Target, acylphosphatase: MSDQRIHIFVTGKVQGVFFRQTLKTMAEKNNIFGWVKNLKDGRVEAVLEGNQEKISRMIEWSHGGPPNAQVEDVEIRNETFIGEFSKFDVLY

Starting nanobody (VHH): QVQLVESGGGLVQPGGSLRLSCAASGFTISSYYMYWVRQAPGKGPEWLSHMGRRGKTGKYTDSVKGRFTISRDNAKNTLYLQMNSLKPDDTAVYYCVAITVSPNARVYWGQGTQVTVSS

Predicted structure:
């Protein structure tokens, strides 16, 4: 259906628990493109572009994260779909 | 049986106000991430506002910040969206969404309530 772009920020015990690497795996499985990185304040930031149904799945997953993560909040910002990404990258 | 039922939608003129309600049953809303999401004709879902599980303050997307206020009444197990200064661009179906916590998040969507802002 429609392509969507979202910008999310994940708060909690989310760094050092393979959150970024697992998000990348989930994104690739769902044909989601974009990037994910750790922020200095301890959050994880990501931009996701893809099919709106698959984007919803990524939002859902982000509330739990990988087994050792403790997610406290997920902030979602809606953005205009651009189609600028051809892969999903972990940024450092 | 988990159920989310939205109400309070309708036809309103630009500049008007509406208050949406989302009555939850089968779970306690204070234990879940609670969101308002809208979908206008021909557009993808727009995630508008949410409250965290234990949070007392709402967070908002830029398009509604300052005009919409999310709140909840734990005694009535109900989530609210107060919508002020409504614009034609706010015309959409408005959904209440609940997301469980780890390890495997589950998502529950209401059936939606129509809001139409027109002269």
């Amino acid at each position: 259906m429609s392509d969507q772009r979202i910008h999310i920020f994940v708060t909690g015990k989310v760094q050092g628990v393979f959150f970024r690497q697992t998000l990348k795996t989930m994104a690739e499985k769902n044909n989601i493109f974009g990037w994910v990185k750790n922020l200095k304040d301890g959050r994880v930031e990501a931009v996701l572009e893809g099919n709106q149904e698959k984007i919803s799945r990524m939002i859902e997953w982000s509330h739990g994260g990988p087994p050792n993560a403790q997610v406290e909040d997920v902030e979602i910002r809606n953005e205009t779909f651009i189609g600028e990404f051809s892969k999903f990258d972990v940024l450092y | 049986q988990v159920q989310l039922v939205e109400s309070g939608g309708g036809l309103v003129q630009p500049g008007g106000s509406l208050r949406l309600s989302c009555a939850a049953s089968g779970f306690t809303i204070s234990s879940y991430y609670m969101y308002w999401v809208r979908q206008a004709p021909g557009k993808g879902p727009e995630w508008l506002s949410h409250m965290g599980r234990r949070g007392k303050t709402g967070k908002y997307t830029d398009s509604v910040k300052g005009r919409f206020t999310i709140s909840r009444d734990n005694a009535k197990n109900t989530l609210y969206l107060q919508m002020n200064s409504l614009k034609p661009d706010d015309t959409a179906v408005y959904y209440c969404v609940a997301i469980t916590v780890s390890p495997n998040a589950r998502v529950y969507w209401g059936q939606g309530t129509q809001v139409t802002v027109s002269s």

The target site combines a helical surface, including Ile59, Glu60 and His63, with an acid-rich strand segment from Val71 to Asn78. All three binder CDRs contact it, as do framework residues such as Trp47. Numbering is sequential along each chain and follows no antibody scheme. All structures and outcomes are computed, with each verdict resting on a predicted interface score rather than an experiment.

## Step 1: Y33D

Y33D, in CDR1, is predicted to impair binding. Tyr33 lies against target His63 and hydrogen-bonds to the backbone of target Val71, whereas the variant cannot be placed reliably. Repulsion from target Glu72 and Asp73 is a plausible cause.

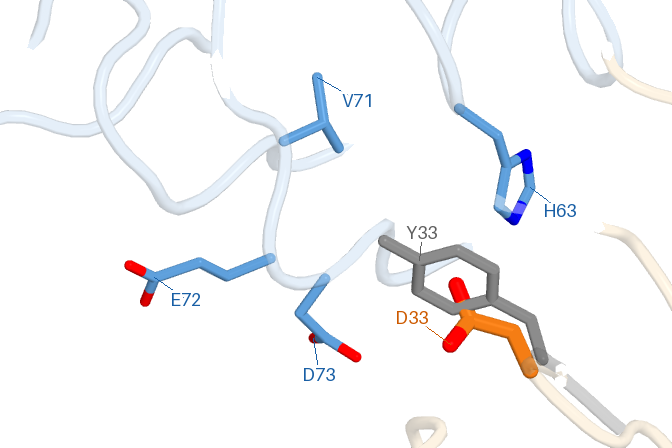
Y33D near target His63, Val71, Glu72 and Asp73, with the old side chain gray, the new one orange and target residues blue. Only one of the repeated predictions is pictured each time, with dashes for its possible hydrogen bonds; the text counts only contacts that most of the models share.

## Step 2: P103I

The CDR3 edit P103I leaves the score essentially unchanged. Pro103 has no consistent partner, while isoleucine reaches target Pro67. This added contact apparently contributes little, and proline stays.

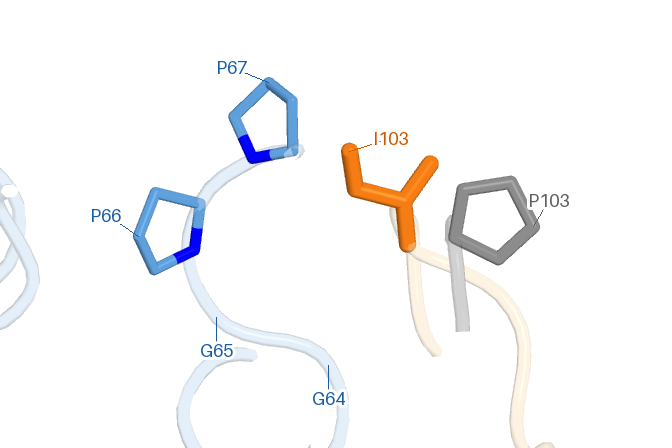
P103I beside target Gly64, Gly65, Pro66 and Pro67.

## Step 3: Y35F and S102V

Together, Y35F in CDR1 and S102V in CDR3 come out behind in the prediction. Tyr35 hydrogen-bonds to target His63 and the Val74 backbone, and Ser102 to the backbone of target Gly64. Without the two hydroxyls, no dependable binding mode emerges, although this step cannot apportion the loss.

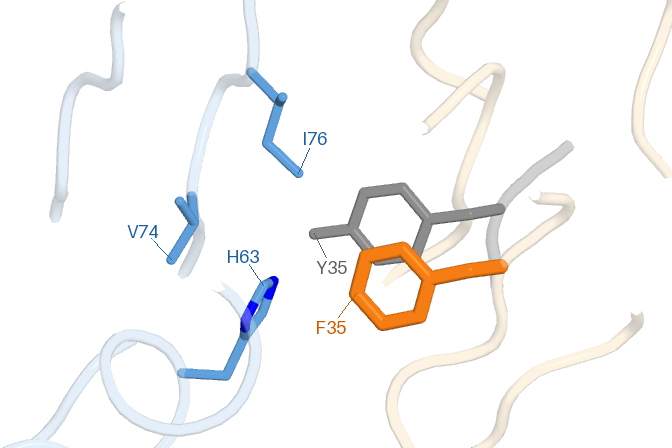
Y35F with target His63, Val74 and Ile76.

## Step 4: P103G

P103G scores about level with the parent sequence and is not kept. Neither residue engages the target consistently, suggesting that this CDR3 position tolerates a more flexible backbone.

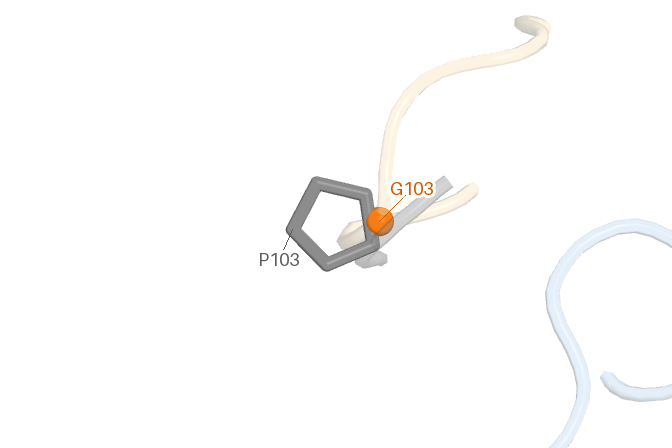
P103G, with no target residue near enough to draw.

## Step 5: I99V

Predicted binding is much the same after I99V in CDR3. Both branched side chains rest on target His63, so the extra carbon of isoleucine seems dispensable. The starting design remains the parent sequence.

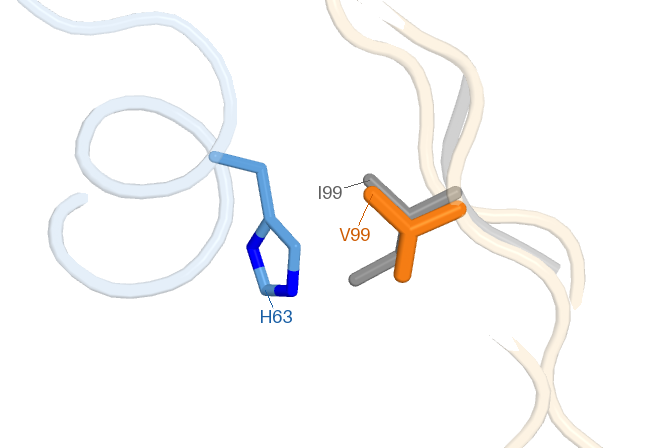
I99V next to target His63.

## Step 6: Y33F and A105V

The pair Y33F (CDR1) and A105V (CDR3) is superior by the score and enters the parent sequence. Phe33 gives up the hydrogen bond to target Val71 but lies across target His63, Val71 and Glu72. Ala105 sat against target Glu60, whereas Val105 only grazes that area. Binder Gly44 and Thr61 also gain hydrogen bonds to target Gln52 and Asn78, respectively. Broader aromatic packing may help, but neither edit is tested alone.

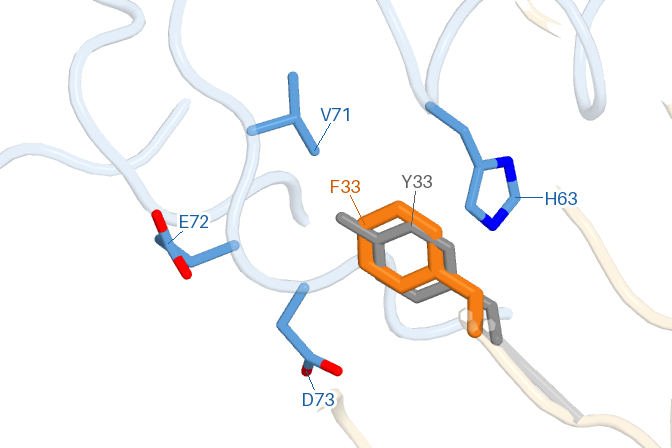
Y33F among target His63, Val71, Glu72 and Asp73.

## Step 7: Y35F

On its own, Y35F is inferior by the score. Phenylalanine still meets target His63 but loses both hydrogen bonds and the contact with target Ile76, while binder Phe33 loses target Val71. New contacts from binder Ile99 and Trp109 to target Glu60 do not compensate. The hydroxyl probably secures the ring between helix and strand, and Tyr35 stays.

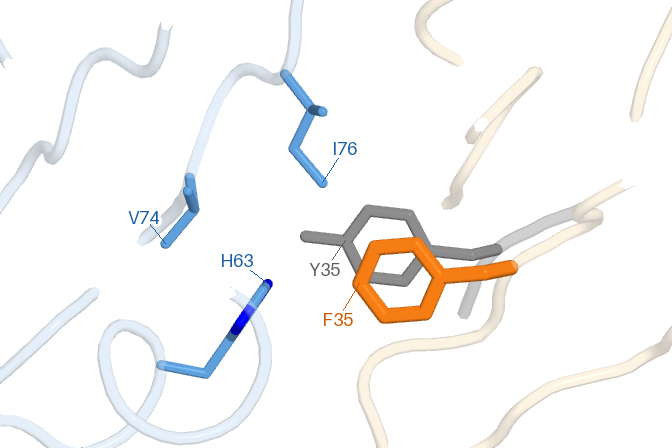
Y35F beside target His63, Val74 and Ile76.

## Step 8: S102I

S102I makes no appreciable difference to the prediction and is dropped. This CDR3 position loses its hydrogen bond to target Gly64, as does binder Gly44 to target Gln52. New contacts may offset this: binder Val101 meets target His63 and Gly64, and binder Arg53 bonds to the target Val71 backbone.

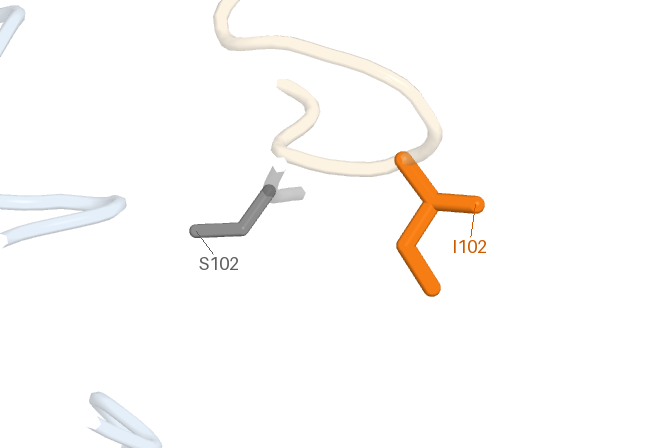
S102I, with the old binder overlaid on the new pose and no target residue within drawing range.

## Step 9: G52R

In CDR2, G52R is predicted to improve binding and is carried forward. Glycine scarcely reaches target Asp73, whereas arginine lies against it and forms a salt bridge. Binder Ser102 meanwhile loses its bond to target Gly64. The gain may come from a polar side chain fitting comfortably beside the acidic strand, though this does not show that charge is required.

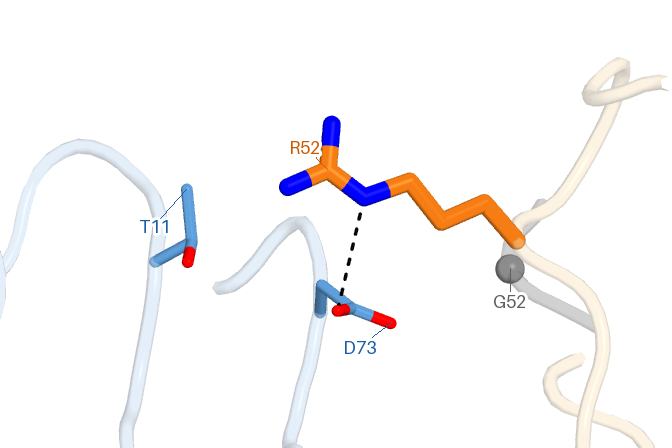
G52R with target Thr11 and Asp73.

## Step 10: V107M

V107M, in CDR3, comes out far ahead in the prediction and joins the parent sequence. Valine contacts only target Glu60; methionine also reaches target Ile59, and its backbone hydrogen-bonds to Glu60. Binder Val105 settles against Glu60 too, while binder Gly44 loses its bond to target Gln52. The longer, flexible, nonpolar side chain probably seats the loop more closely on the helix.

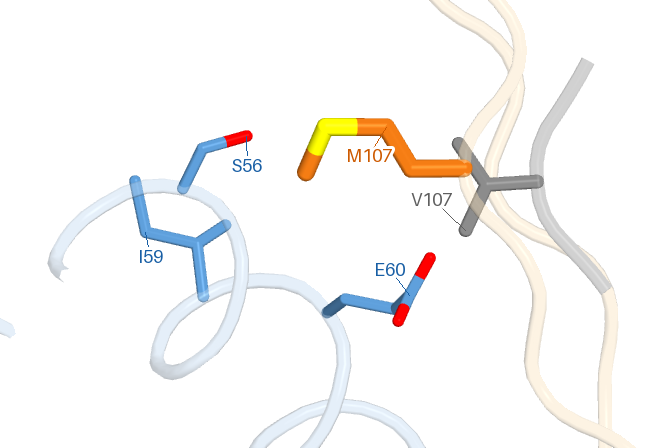
V107M alongside target Ser56, Ile59 and Glu60.

## Step 11: R52S

R52S is neutral by the score, and arginine is retained. In the current parent sequence, Arg52 touches target Asp73 without the salt bridge; serine only brushes target Glu72 and Asp73. Binder Lys59 loses its salt bridges to target Asp73 and Glu75, but binder Arg54 gains one to Glu72. CDR2 thus seems to have alternative ways of pairing with this strand.

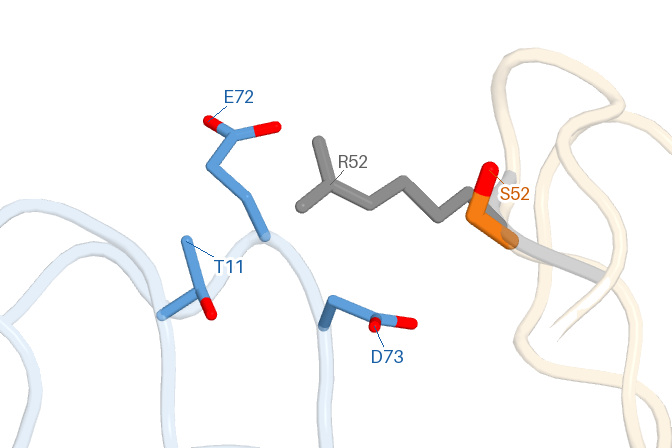
R52S near target Thr11, Glu72 and Asp73.

## Step 12: R106N

With R106N in CDR3, the prediction hardly moves, and the parent sequence stands. Both side chains make only glancing contact with target Glu60, so the positive charge appears to add little.

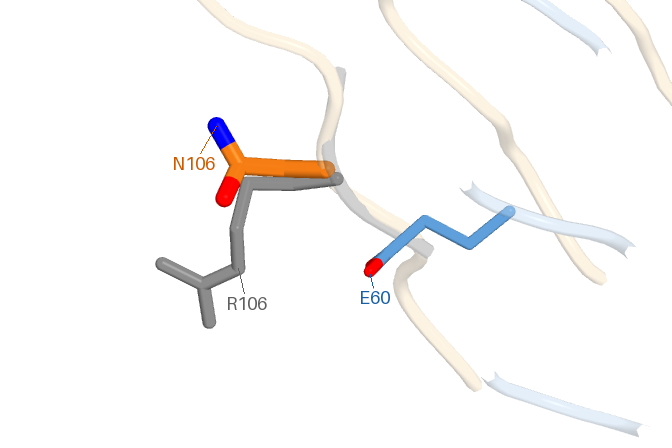
R106N beside target Glu60.

## Step 13: Y35A and I99F

Combining Y35A with I99F is predicted to impair binding severely. Both original residues lean on target His63, and the variant finds no reliable pose. Alanine removes the ring and hydroxyl of Tyr35, while phenylalanine may crowd the histidine; the two effects cannot be separated.

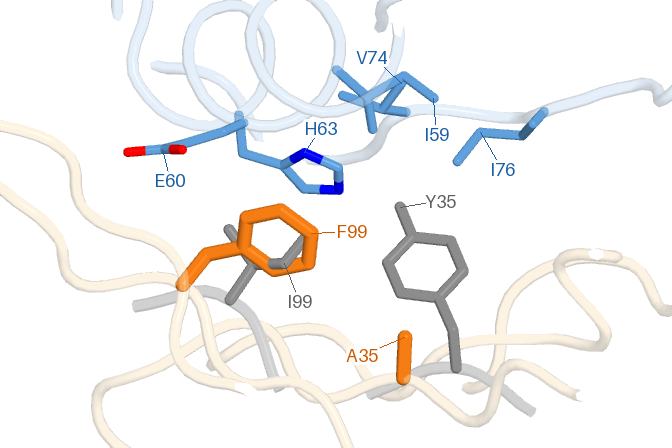
Y35A and I99F with target Ile59, Glu60, His63, Val74 and Ile76.

## Step 14: Y35D and R106F

The variant carrying Y35D and R106F falls far behind in the prediction. Asp35 keeps only a faint contact with target Ile76, and binder Phe33, His50 and Lys59 each lose an interaction with the strand. Phe106, like arginine, merely skims target Glu60. The contacts point toward position 35, although the edits are not separated.

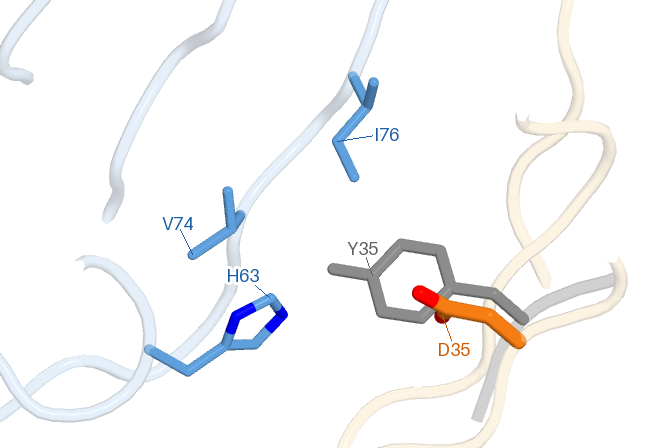
Y35D near target His63, Val74 and Ile76.

## Step 15: F33P and I99L

F33P with I99L roughly ties the parent sequence by the score, and neither is adopted. Proline surrenders most of the Phe33 packing, whereas Leu99 keeps target His63 and adds target Glu60. Binder Arg52 gains a salt bridge to target Glu75 as binder Lys59 loses its own and nears the like charge of target Arg77. Gains and losses may cancel.

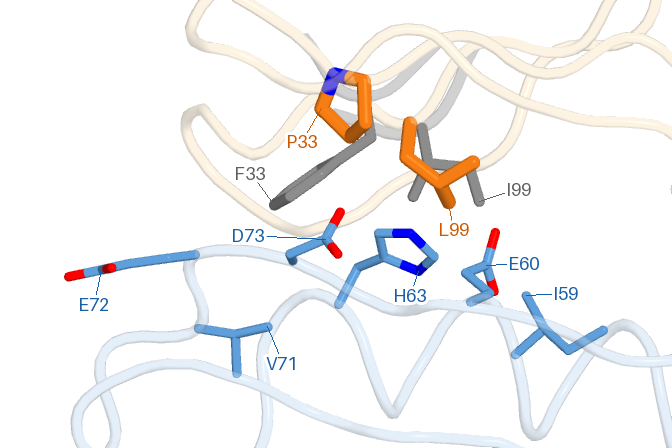
F33P and I99L amid target Ile59, Glu60, His63 and Val71 to Asp73.

## Step 16: R52S and R106T

No clear change in predicted binding follows R52S and R106T, so both arginines stay. Ser52 has a lighter contact with target Asp73 than arginine does, and Thr106 remains at the fringe of target Glu60. Binder Val101 replaces Val105 against target His63, and binder Lys59 loses its bridge to target Glu75. Neither arginine appears essential.

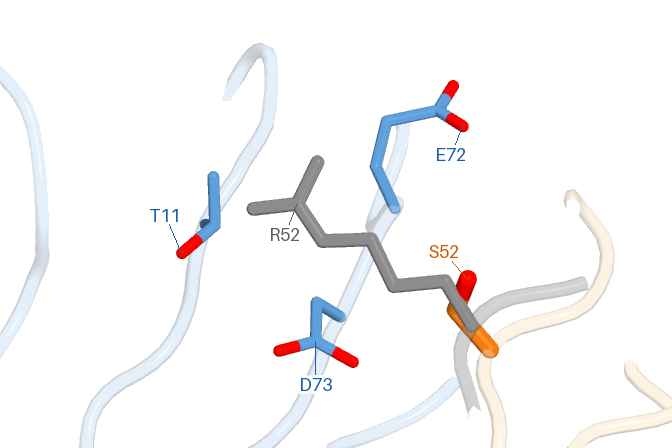
R52S with target Thr11, Glu72 and Asp73.

## Step 17: R52Y

By the score, R52Y is inferior to the parent sequence. Tyrosine keeps the packing against target Asp73 and adds a hydrogen bond to it. However, binder His50 loses its contacts with target Val74 and Glu75, and binder Lys59 loses its Asp73 salt bridge and approaches target Arg77. The rigid ring may displace its CDR2 neighbors.

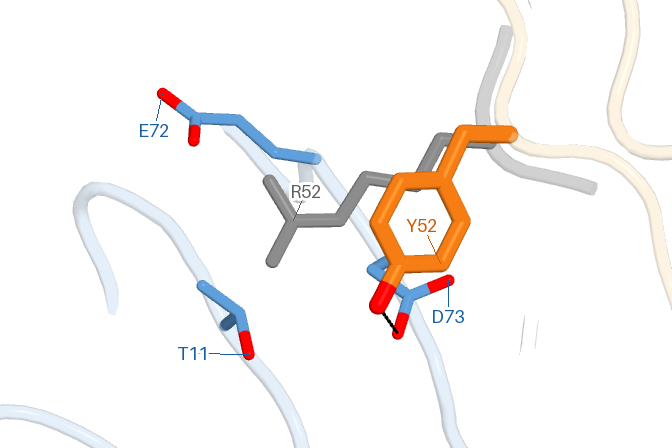
R52Y beside target Thr11, Glu72 and Asp73.

## Step 18: Y35I

Y35I is predicted to impair binding greatly and is discarded. Where tyrosine links target His63, Val74 and Ile76, the isoleucine variant yields no trustworthy pose. Hydrophobic bulk alone seems unable to replace the hydroxyl-bearing ring.

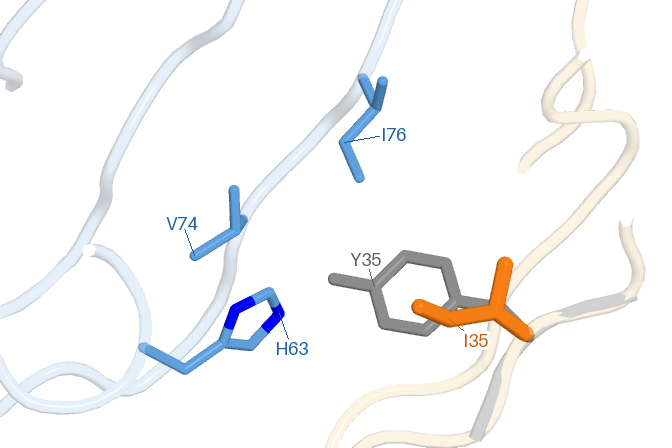
Y35I, overlaid on the earlier design's pose, with target His63, Val74 and Ile76.

## Resulting design and target preferences

The best design carries Y33F, G52R, A105V and V107M. It comes out far ahead of the start in the prediction, with a confidently modelled interface.

Final sequence: QVQLVESGGGLVQPGGSLRLSCAASGFTISSYFMYWVRQAPGKGPEWLSHMRRRGKTGKYTDSVKGRFTISRDNAKNTLYLQMNSLKPDDTAVYYCVAITVSPNVRMYWGQGTQVTVSS

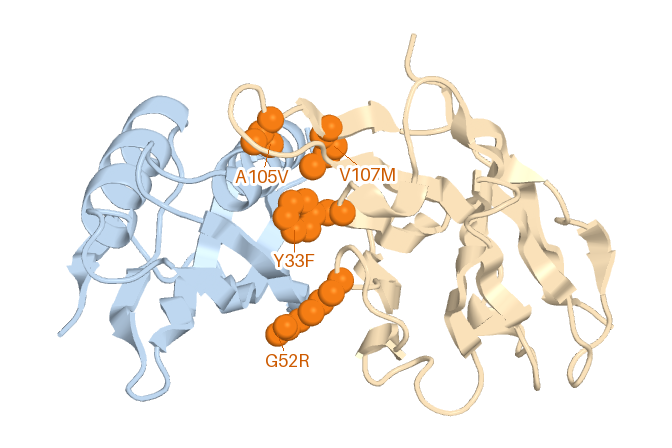
The final complex, with the target pale blue, the binder pale orange and side chains that differ from the start as orange spheres.

The predictions favor a binder that spans helix and strand. Tyr35 is central, hydrogen-bonding to target His63 and the Val74 backbone while resting on target Ile76. At binder position 107, they favor the longer nonpolar side chain of methionine, which reaches target Ile59 and Glu60. Binder Phe33, Ile99 and Val105 provide nonpolar packing around His63, with some latitude in shape. Framework Trp47 covers target Ile59 and Ile76, though it is never varied.

Opposite target Asp73 and Glu75, the favored surface is polar or basic, supplied by binder His50, Lys59 and either arginine or serine at position 52. Binder positions 102, 103 and 106 are indifferent to the single edits tried. The predictions argue against replacing Tyr35, even with phenylalanine, placing an acid at position 33, or putting a bulky ring at position 52.